Shaping a minibinder for a Rhizobium GCN5 acetyltransferase

The site on this target, the N-acetyltransferase GCN5 from Rhizobium, posed a problem of mixed chemistry. Built largely from loops, it set tyrosines, prolines and a methionine among acidic and basic side chains. A binder had to cover the greasy surfaces without stripping water from charged groups and leaving them unpaired.

Target sequence: MLVANWSGVPAGCIGFNAFDAQAGEIHKFYVDPAFRGRRIGHALMAAALDAIRQAAHRTALAHTTIYMAQAVALYEAFAFRRCEPFRTVPEEVRHTEIFLSRSI

Starting binder, 89 residues: MKLNIDGYEVIVDDKYKDDEDVLKQIDYGIFVIKEVFGPIKTKFKVKFSKEKGKKKVTIEPIDDKKLKIRLDVLLYPDGQLYPLIYENN

Folding the sequences together gives this model.
């Protein structure tokens, strides 16, 4: 888990864990709205991708929902592309869940 | 009871005050509302139901003529949370 501070105040976080030997999955990506516009999300994402590379994964995975438009935009800005689901989701939410991946 | 989550006022039946799952679903639901709608001055009420294999928290505005939404936060047995936003007429 990486935490970003802005002048000593927690402003956001990002984590990842191993999905399998080849892929790390990003979890808990959040930037406090009070600190948006300071590129904290960009810094957190760059750090997480570097950490996934250092753990010898070759793929980064992300799973979010259509309601998180800012997070989706940031994933895509970091070359994530939408992909087929890498886990089963309930039928009633298949239309809202977004899966993304990129090469490391 | 009345909760204040990130400046949002949420009315919840007192019987859920110590229910960790319900409180987690409410926290996540308010997070989603904040992301989609931004800061709004609206009170919300919460309903709970248990369906086959999952728990559902429903969050709706109280007396807001402009905001006709319902947010369901589903909690599945594996701990996964899923938001669903509906617009009601």
């Amino acid at each position: 888990m990486l935490v970003a501070n802005w002048s000593g105040v927690p402003a956001g976080c990002i984590g990842f864990n191993a999905f399998d030997a080849q892929a790390g999955e990003i979890h808990k990506f959040y930037v406090d709205p009070a600190f948006r516009g300071r590129r904290i999300g960009h810094a957190l994402m760059a750090a997480a991708l570097d950490a996934i590379r250092q753990a010898a994964h070759r793929t980064a995975l992300a799973h979010t929902t259509i309601y998180m438009a800012q997070a989706v935009a940031l994933y895509e800005a970091f070359a994530f592309r939408r992909c087929e689901p890498f886990r089963t989701v309930p039928e009633e939410v298949r239309h809202t869940e977004i899966f993304l991946s990129r090469s490391i | 009871m009345k909760l204040n989550i990130d400046g949002y006022e949420v009315i919840v039946d007192d019987k859920y005050k110590d229910d960790e799952d319900v409180l987690k679903q409410i926290d996540y639901g308010i997070f989603v509302i904040k992301e989609v709608f931004g800061p709004i001055k609206t009170k919300f009420k919460v309903k709970f139901s248990k369906e086959k294999g999952k728990k559902k928290v429903t969050i709706e505005p109280i007396d807001d003529k402009k905001l006709k939404i319902r947010l369901d936060v589903l909690l599945y047995p594996d701990g996964q949370l899923y938001p669903l936003i509906y617009e009601n007429n």

The starting binder laid its first helix against the target's Tyr30, Tyr67 and Met68, while its strands reached Tyr67 and the stretch from Pro90 to Glu97. Each variant was made from the best design so far. All structures and binding effects described here were computed, and none was measured.

1. Changing binder lysine 54 to glutamate, leucine 74 to phenylalanine and tyrosine 82 to phenylalanine was computed to be strongly unfavorable. Lys54 had formed a salt bridge with target Glu92, Leu74 had rested against that same residue, and Tyr82 had covered target Pro90, Val93 and Glu97. The variant could not be placed reliably, so repulsion between the two glutamates was only one possible contributor.

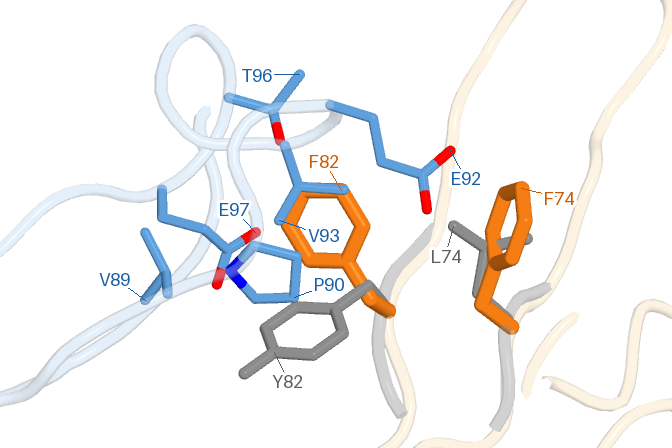
Tyrosine 82 and leucine 74 to phenylalanine, laid onto the earlier pose near target Pro90, Glu92 and Val93, with old side chains gray, new ones orange and target residues blue. Throughout, dashed lines are the polar contacts of just the one model drawn; the description keeps to bonds found in a majority of the models.

2. Tyrosine 82 to lysine with leucine 84 to tyrosine was computed to be unfavorable. The binder adopted a different pose, in which Lys82 paired with target Glu25 and hydrogen-bonded to His27 but sat near the target's positive Arg87. Binder Tyr84 took over the patch that Tyr82 had covered. The new contacts apparently did not make up for the original arrangement.

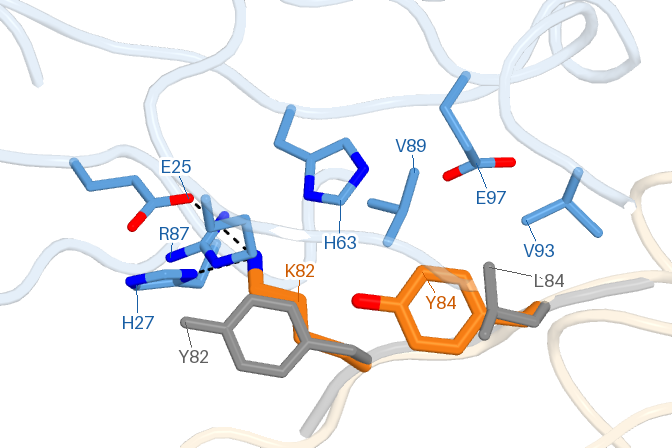
Leucine 84 to tyrosine and tyrosine 82 to lysine, with the old binder laid onto the new pose near target Glu25, His27, Arg87 and Val93.

3. Leucine 74 to phenylalanine and tyrosine 82 to phenylalanine, with Lys54 left intact, were computed to be strongly unfavorable. Again no dependable pose emerged, so the first variant's charge reversal was not needed for such a loss. Extra bulk at position 74 or the missing hydroxyl at 82 could have been responsible.

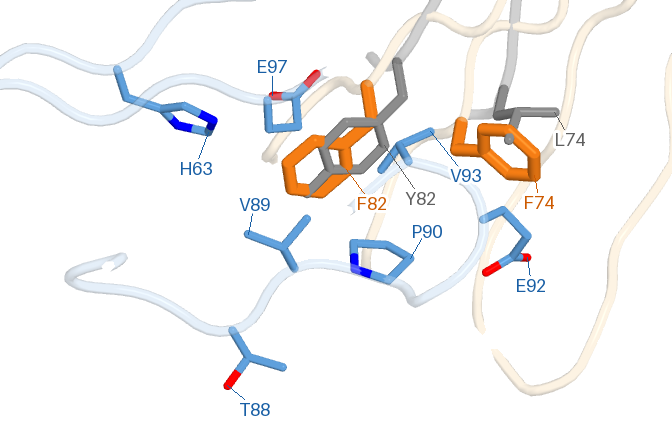
Tyrosine 82 and leucine 74 to phenylalanine, beside target Pro90, Glu92, Val93 and Glu97.

4. In the binder's first helix, leucine 23 to methionine was computed to be neutral. Neither side chain made lasting contact with the target, which probably explained the indifference.

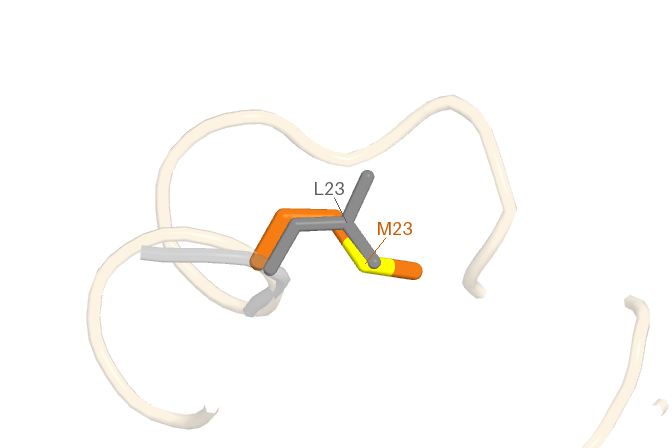
Leucine 23 to methionine, with no target residue near enough to draw.

5. A variant combining glutamate 35 to lysine, lysine 54 to aspartate and leucine 74 to alanine was computed to be unfavorable. Helix residue Glu35 had formed a salt bridge with target Arg36, and lysine put a like charge there instead. Positions 54 and 74 let go of target Glu92, which also lost its hydrogen bond from binder Tyr76. Some packing was gained elsewhere, but the disrupted charge pairs likely outweighed it.

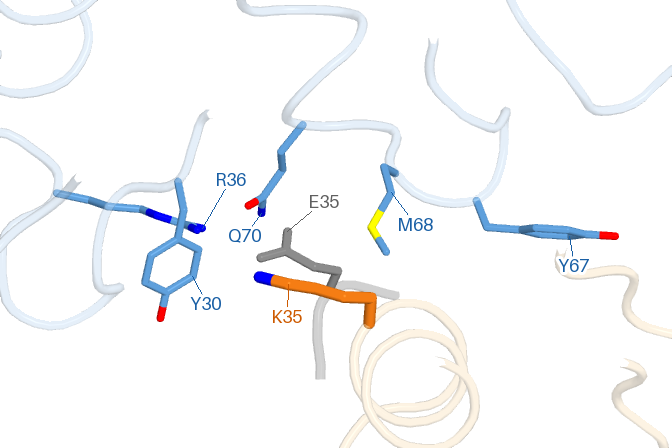
Glutamate 35 to lysine, near target Arg36, Met68 and Gln70.

6. The computed effect of leucine 84 to glutamine was negligible. The new strand residue still lay against target Val93 and added a hydrogen bond to Thr96, while binder Leu74 slipped off target Glu92. A hydrogen bond that merely replaces one to water often gains little, as may have happened here.

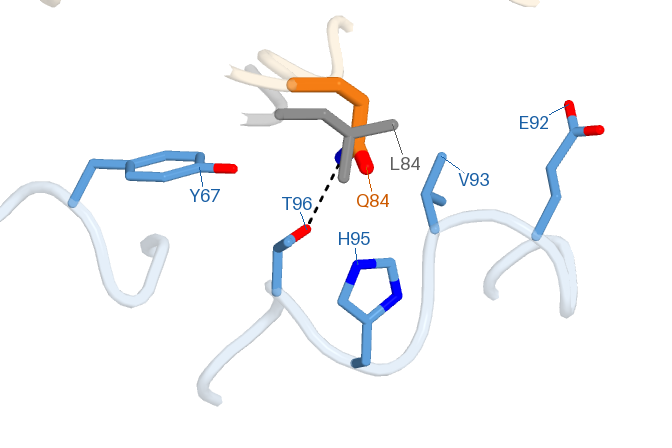
Leucine 84 to glutamine, near target Val93 and Thr96.

7. Leucine 74 to methionine was also computed to be neutral. Methionine leaned on target Glu92 as leucine had, and binder Val32 picked up a contact with target Tyr67. A flexible, nonpolar side chain of similar size seemed an adequate substitute.

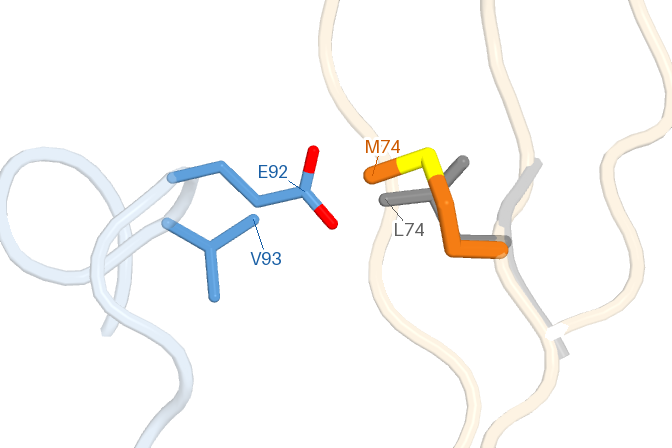
Leucine 74 to methionine, beside target Glu92 and Val93.

8. Changing lysine 34 to arginine made no appreciable computed difference. This helix position kept its positive charge and its contact with target Pro33 but lost a hydrogen bond to target Tyr30, suggesting that the bond was dispensable.

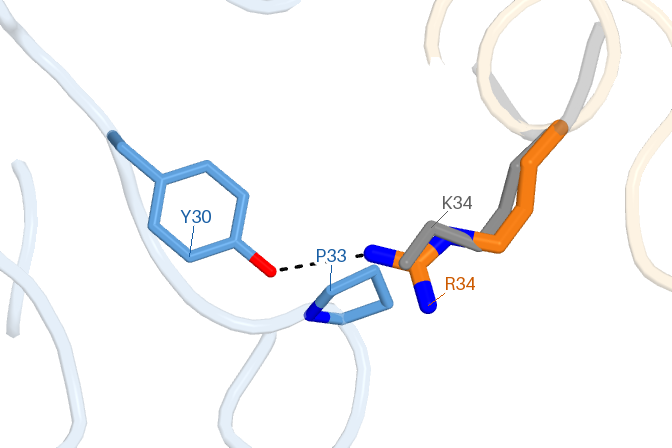
Lysine 34 to arginine, beside target Tyr30 and Pro33.

9. Together, leucine 74 to glutamate and tyrosine 82 to lysine were computed to be strongly unfavorable. The binder's placement was too uncertain to read new contacts. In the old pose, the changes would have put an acid beside target Glu92 and taken an aromatic ring off Pro90 and Val93, both plausible penalties.

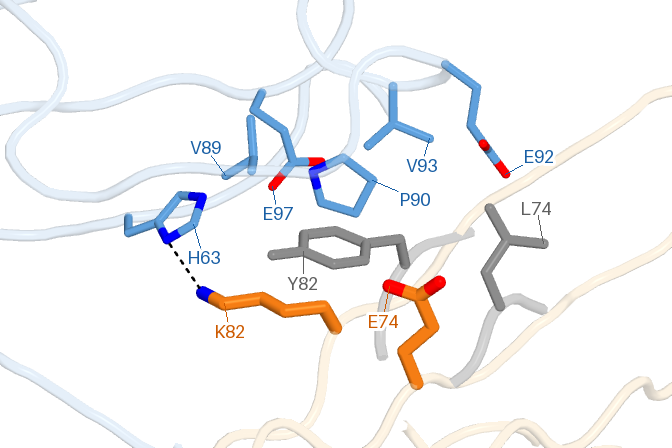
Tyrosine 82 to lysine and leucine 74 to glutamate, near target Pro90, Glu92, Val93 and Glu97.

10. Lysine 24 to glutamate with proline 83 to alanine was computed to be neutral. Neither residue at helix position 24 engaged the target steadily. Ala83 kept proline's contact with target Tyr67 but not with Thr65, and binder Val32 also reached Tyr67. The starting binder remained the best design so far.

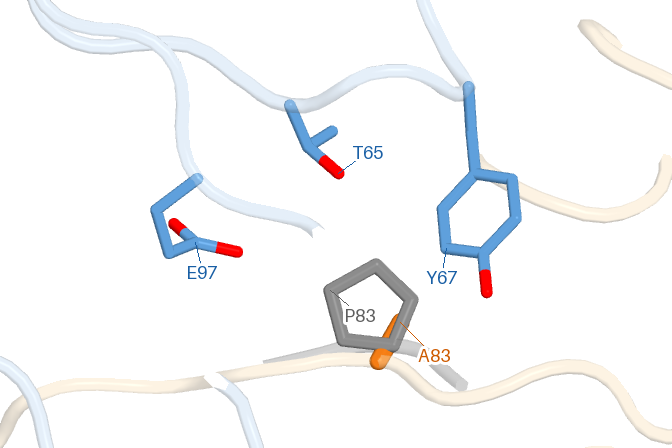
Proline 83 to alanine, near target Thr65 and Tyr67.

11. Phenylalanine 31 to glutamine with isoleucine 85 to leucine was computed to be favorable, and both changes were carried forward. Each kept its partners: Gln31 lay on target Tyr30 and Met68, and Leu85 held target Tyr67 through packing and a backbone hydrogen bond. The gains appeared along the helix, where binder Tyr28 met target Met68, Val32 met target Tyr67, and Glu35 hydrogen-bonded to the backbone of target Gln70. The helix may have settled more snugly, though neither change could be credited alone.

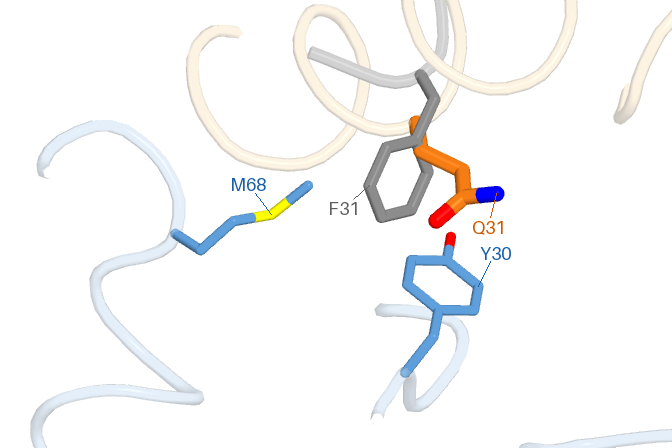
Phenylalanine 31 to glutamine, beside target Tyr30 and Met68.

12. Returning glutamine 31 to phenylalanine while changing tyrosine 76 to phenylalanine was computed to be strongly unfavorable. Position 31 kept its partners, but the new contacts of binder Tyr28 and Glu35 vanished. Phe76 touched target Pro90 and Glu92 yet lacked the hydroxyl to hydrogen-bond to that acid, and binder Leu74 lost contact with it. The loss exceeded the preceding gain, hinting that the hydroxyl mattered too.

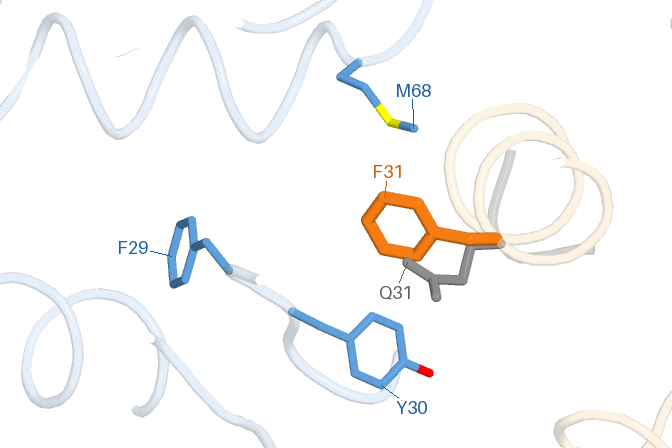
Glutamine 31 to phenylalanine, near target Phe29, Tyr30 and Met68.

13. In a binder loop, aspartate 6 to leucine was computed to be favorable. Asp6 had sat close to the equally negative target Asp32, whereas leucine nestled against both Asp32 and Tyr30 of the target. This single change probably helped by trading repulsion for packing, and it joined the best design so far.

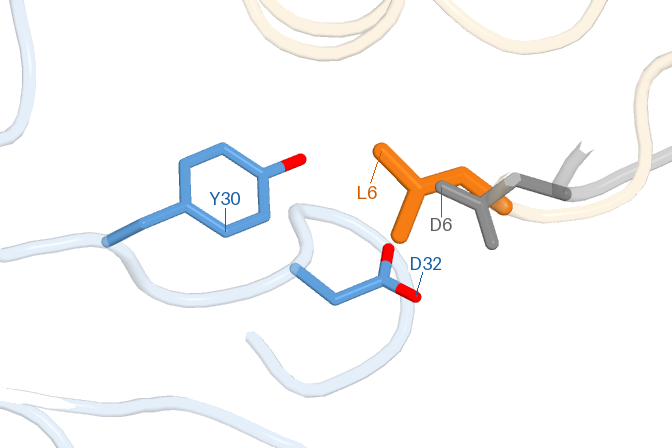
Aspartate 6 to leucine, beside target Tyr30 and Asp32.

14. Tried alone, proline 83 to alanine was computed to be neutral and was not kept. Alanine again held target Tyr67 while releasing Thr65, and binder Tyr28 came off target Met68. Neither lost contact appeared essential.

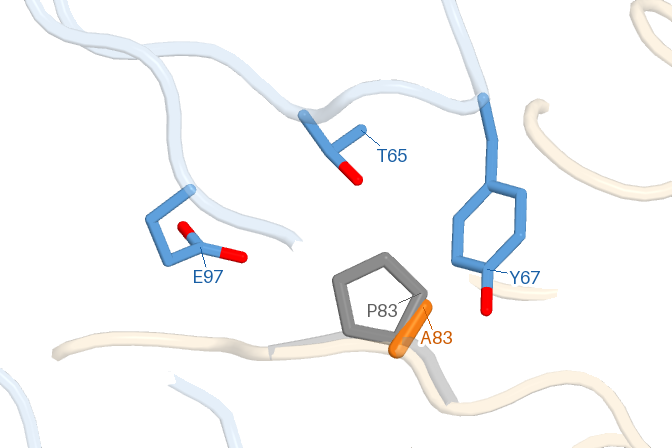
Proline 83 to alanine, near target Thr65, Tyr67 and Glu97.

15. The combination of leucine 6 to glutamine, glutamate 35 to aspartate and leucine 84 to tyrosine was computed to be strongly unfavorable. Gln6 only grazed target Tyr30. Asp35, one carbon shorter than glutamate, still touched target Met68 but reached neither Arg36 nor Gln70. Tyr84 exchanged leucine's packing on target Val93 for glancing contacts with Tyr67 and Glu92. All three positions loosened, so the cost may have been shared.

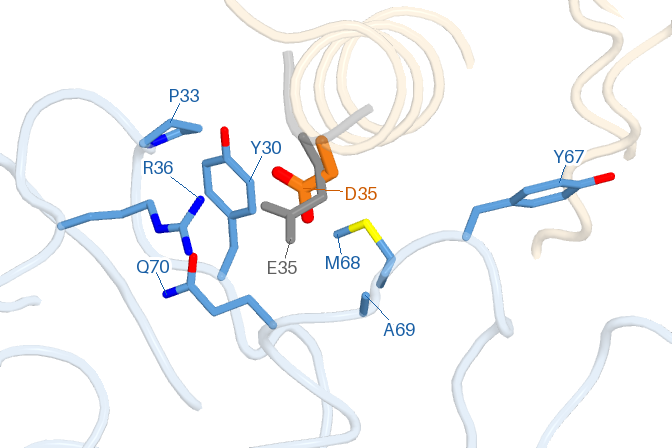
Glutamate 35 to aspartate, near target Arg36, Met68 and Gln70.

16. Lysine 34 to leucine, glutamate 35 to methionine and leucine 74 to lysine were together computed to be unfavorable. The nonpolar helix residues still packed, but Lys34's salt bridge to target Asp32 was gone, as were Glu35's links to target Arg36 and Gln70. Binder Leu6 also left Asp32. Lys74 gained a salt bridge to target Glu92 while binder Lys54 lost its own, so that exchange probably offered little compensation.

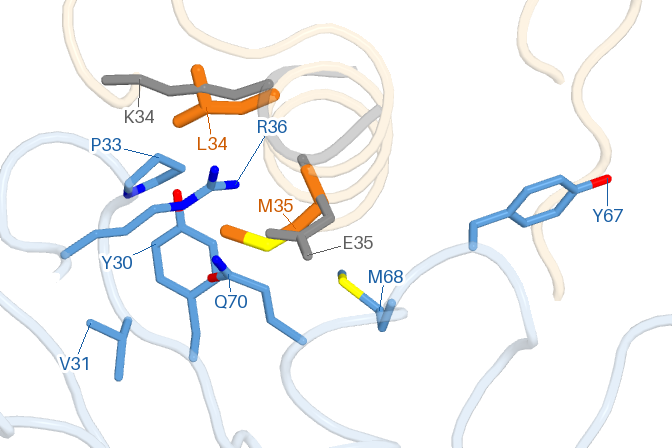
Glutamate 35 to methionine and lysine 34 to leucine, near target Tyr30, Pro33, Arg36 and Met68.

17. Changing lysine 24 to glutamate, lysine 52 to proline and tyrosine 86 to histidine was computed to be favorable, and all three were kept. Glu24 formed a salt bridge with target Lys28, while loop position 52 and strand position 86 had no stable target contact before or after. The bridge was the most visible explanation, but Glu24 had made none in the neutral variant 10. The other changes, here or earlier, may therefore have contributed.

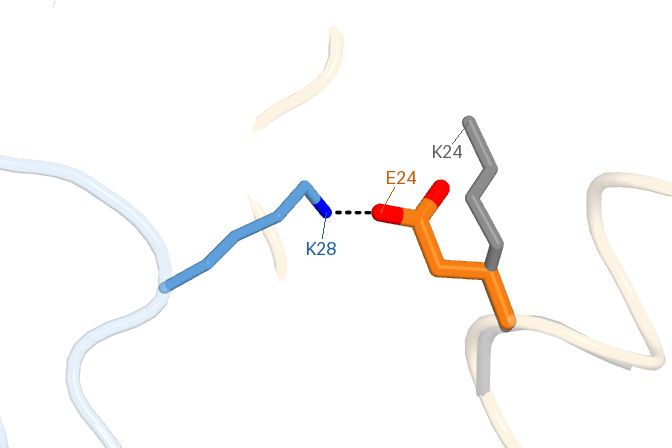
Lysine 24 to glutamate, beside target Lys28.

18. Proline 83 to glutamine was computed to be unfavorable. Glutamine stayed on target Tyr67 but left Thr65, and binder Tyr28 parted from target Met68. Alanine had lost the same contacts without penalty, so they did not explain the result. Perhaps a longer, polar side chain was harder to accommodate.

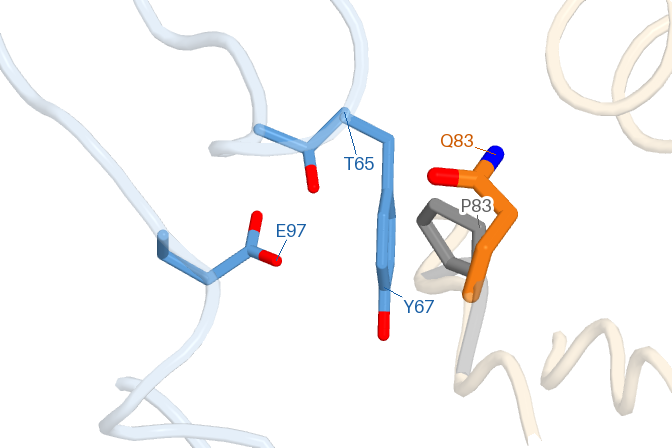
Proline 83 to glutamine, near target Thr65, Tyr67 and Glu97.

Variant 17 was the best design overall, computed to be far more favorable than the start. It carried aspartate 6 to leucine, lysine 24 to glutamate, phenylalanine 31 to glutamine, lysine 52 to proline, isoleucine 85 to leucine and tyrosine 86 to histidine.

Final sequence: MKLNILGYEVIVDDKYKDDEDVLEQIDYGIQVIKEVFGPIKTKFKVKFSKEPGKKKVTIEPIDDKKLKIRLDVLLYPDGQLYPLLHENN

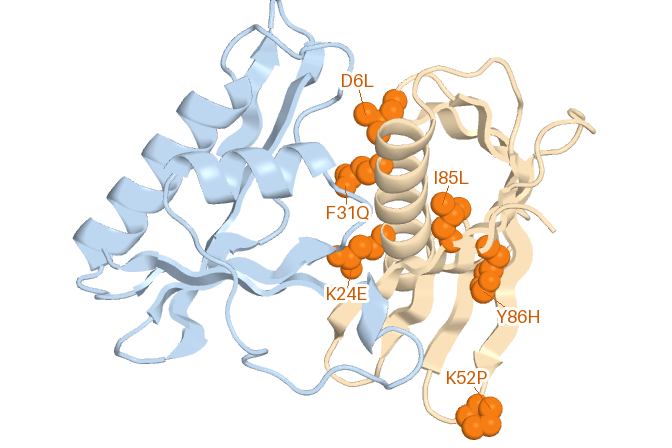
The whole final complex, with the target pale blue, the binder pale orange and side chains that differ from the start as orange spheres.

The predictions favored a binder that covered the target's Tyr30, Tyr67 and Met68 closely. Binder Tyr28, Gln31, Val32 and Val36 did this from the helix, joined by a nonpolar Leu6, a compact proline or alanine at 83, and Leu85 with its backbone hydrogen bond. Around that patch, they favored complementary polar groups: an acid at binder position 24 facing target Lys28, a base at 34 near target Asp32, and a full-length glutamate at 35. That glutamate reached the backbone of target Gln70, although its salt bridge to Arg36 was absent from the final model.

On the target's Pro90 to Glu97 stretch, the favored arrangement kept binder Lys54, leucine or methionine at 74, and tyrosines at 76 and 82, although much of that evidence came from combined changes. Overall, the predictions argued against placing like charges together, shortening binder Glu35 or removing its charge, replacing either of those tyrosines, and putting glutamine at position 83.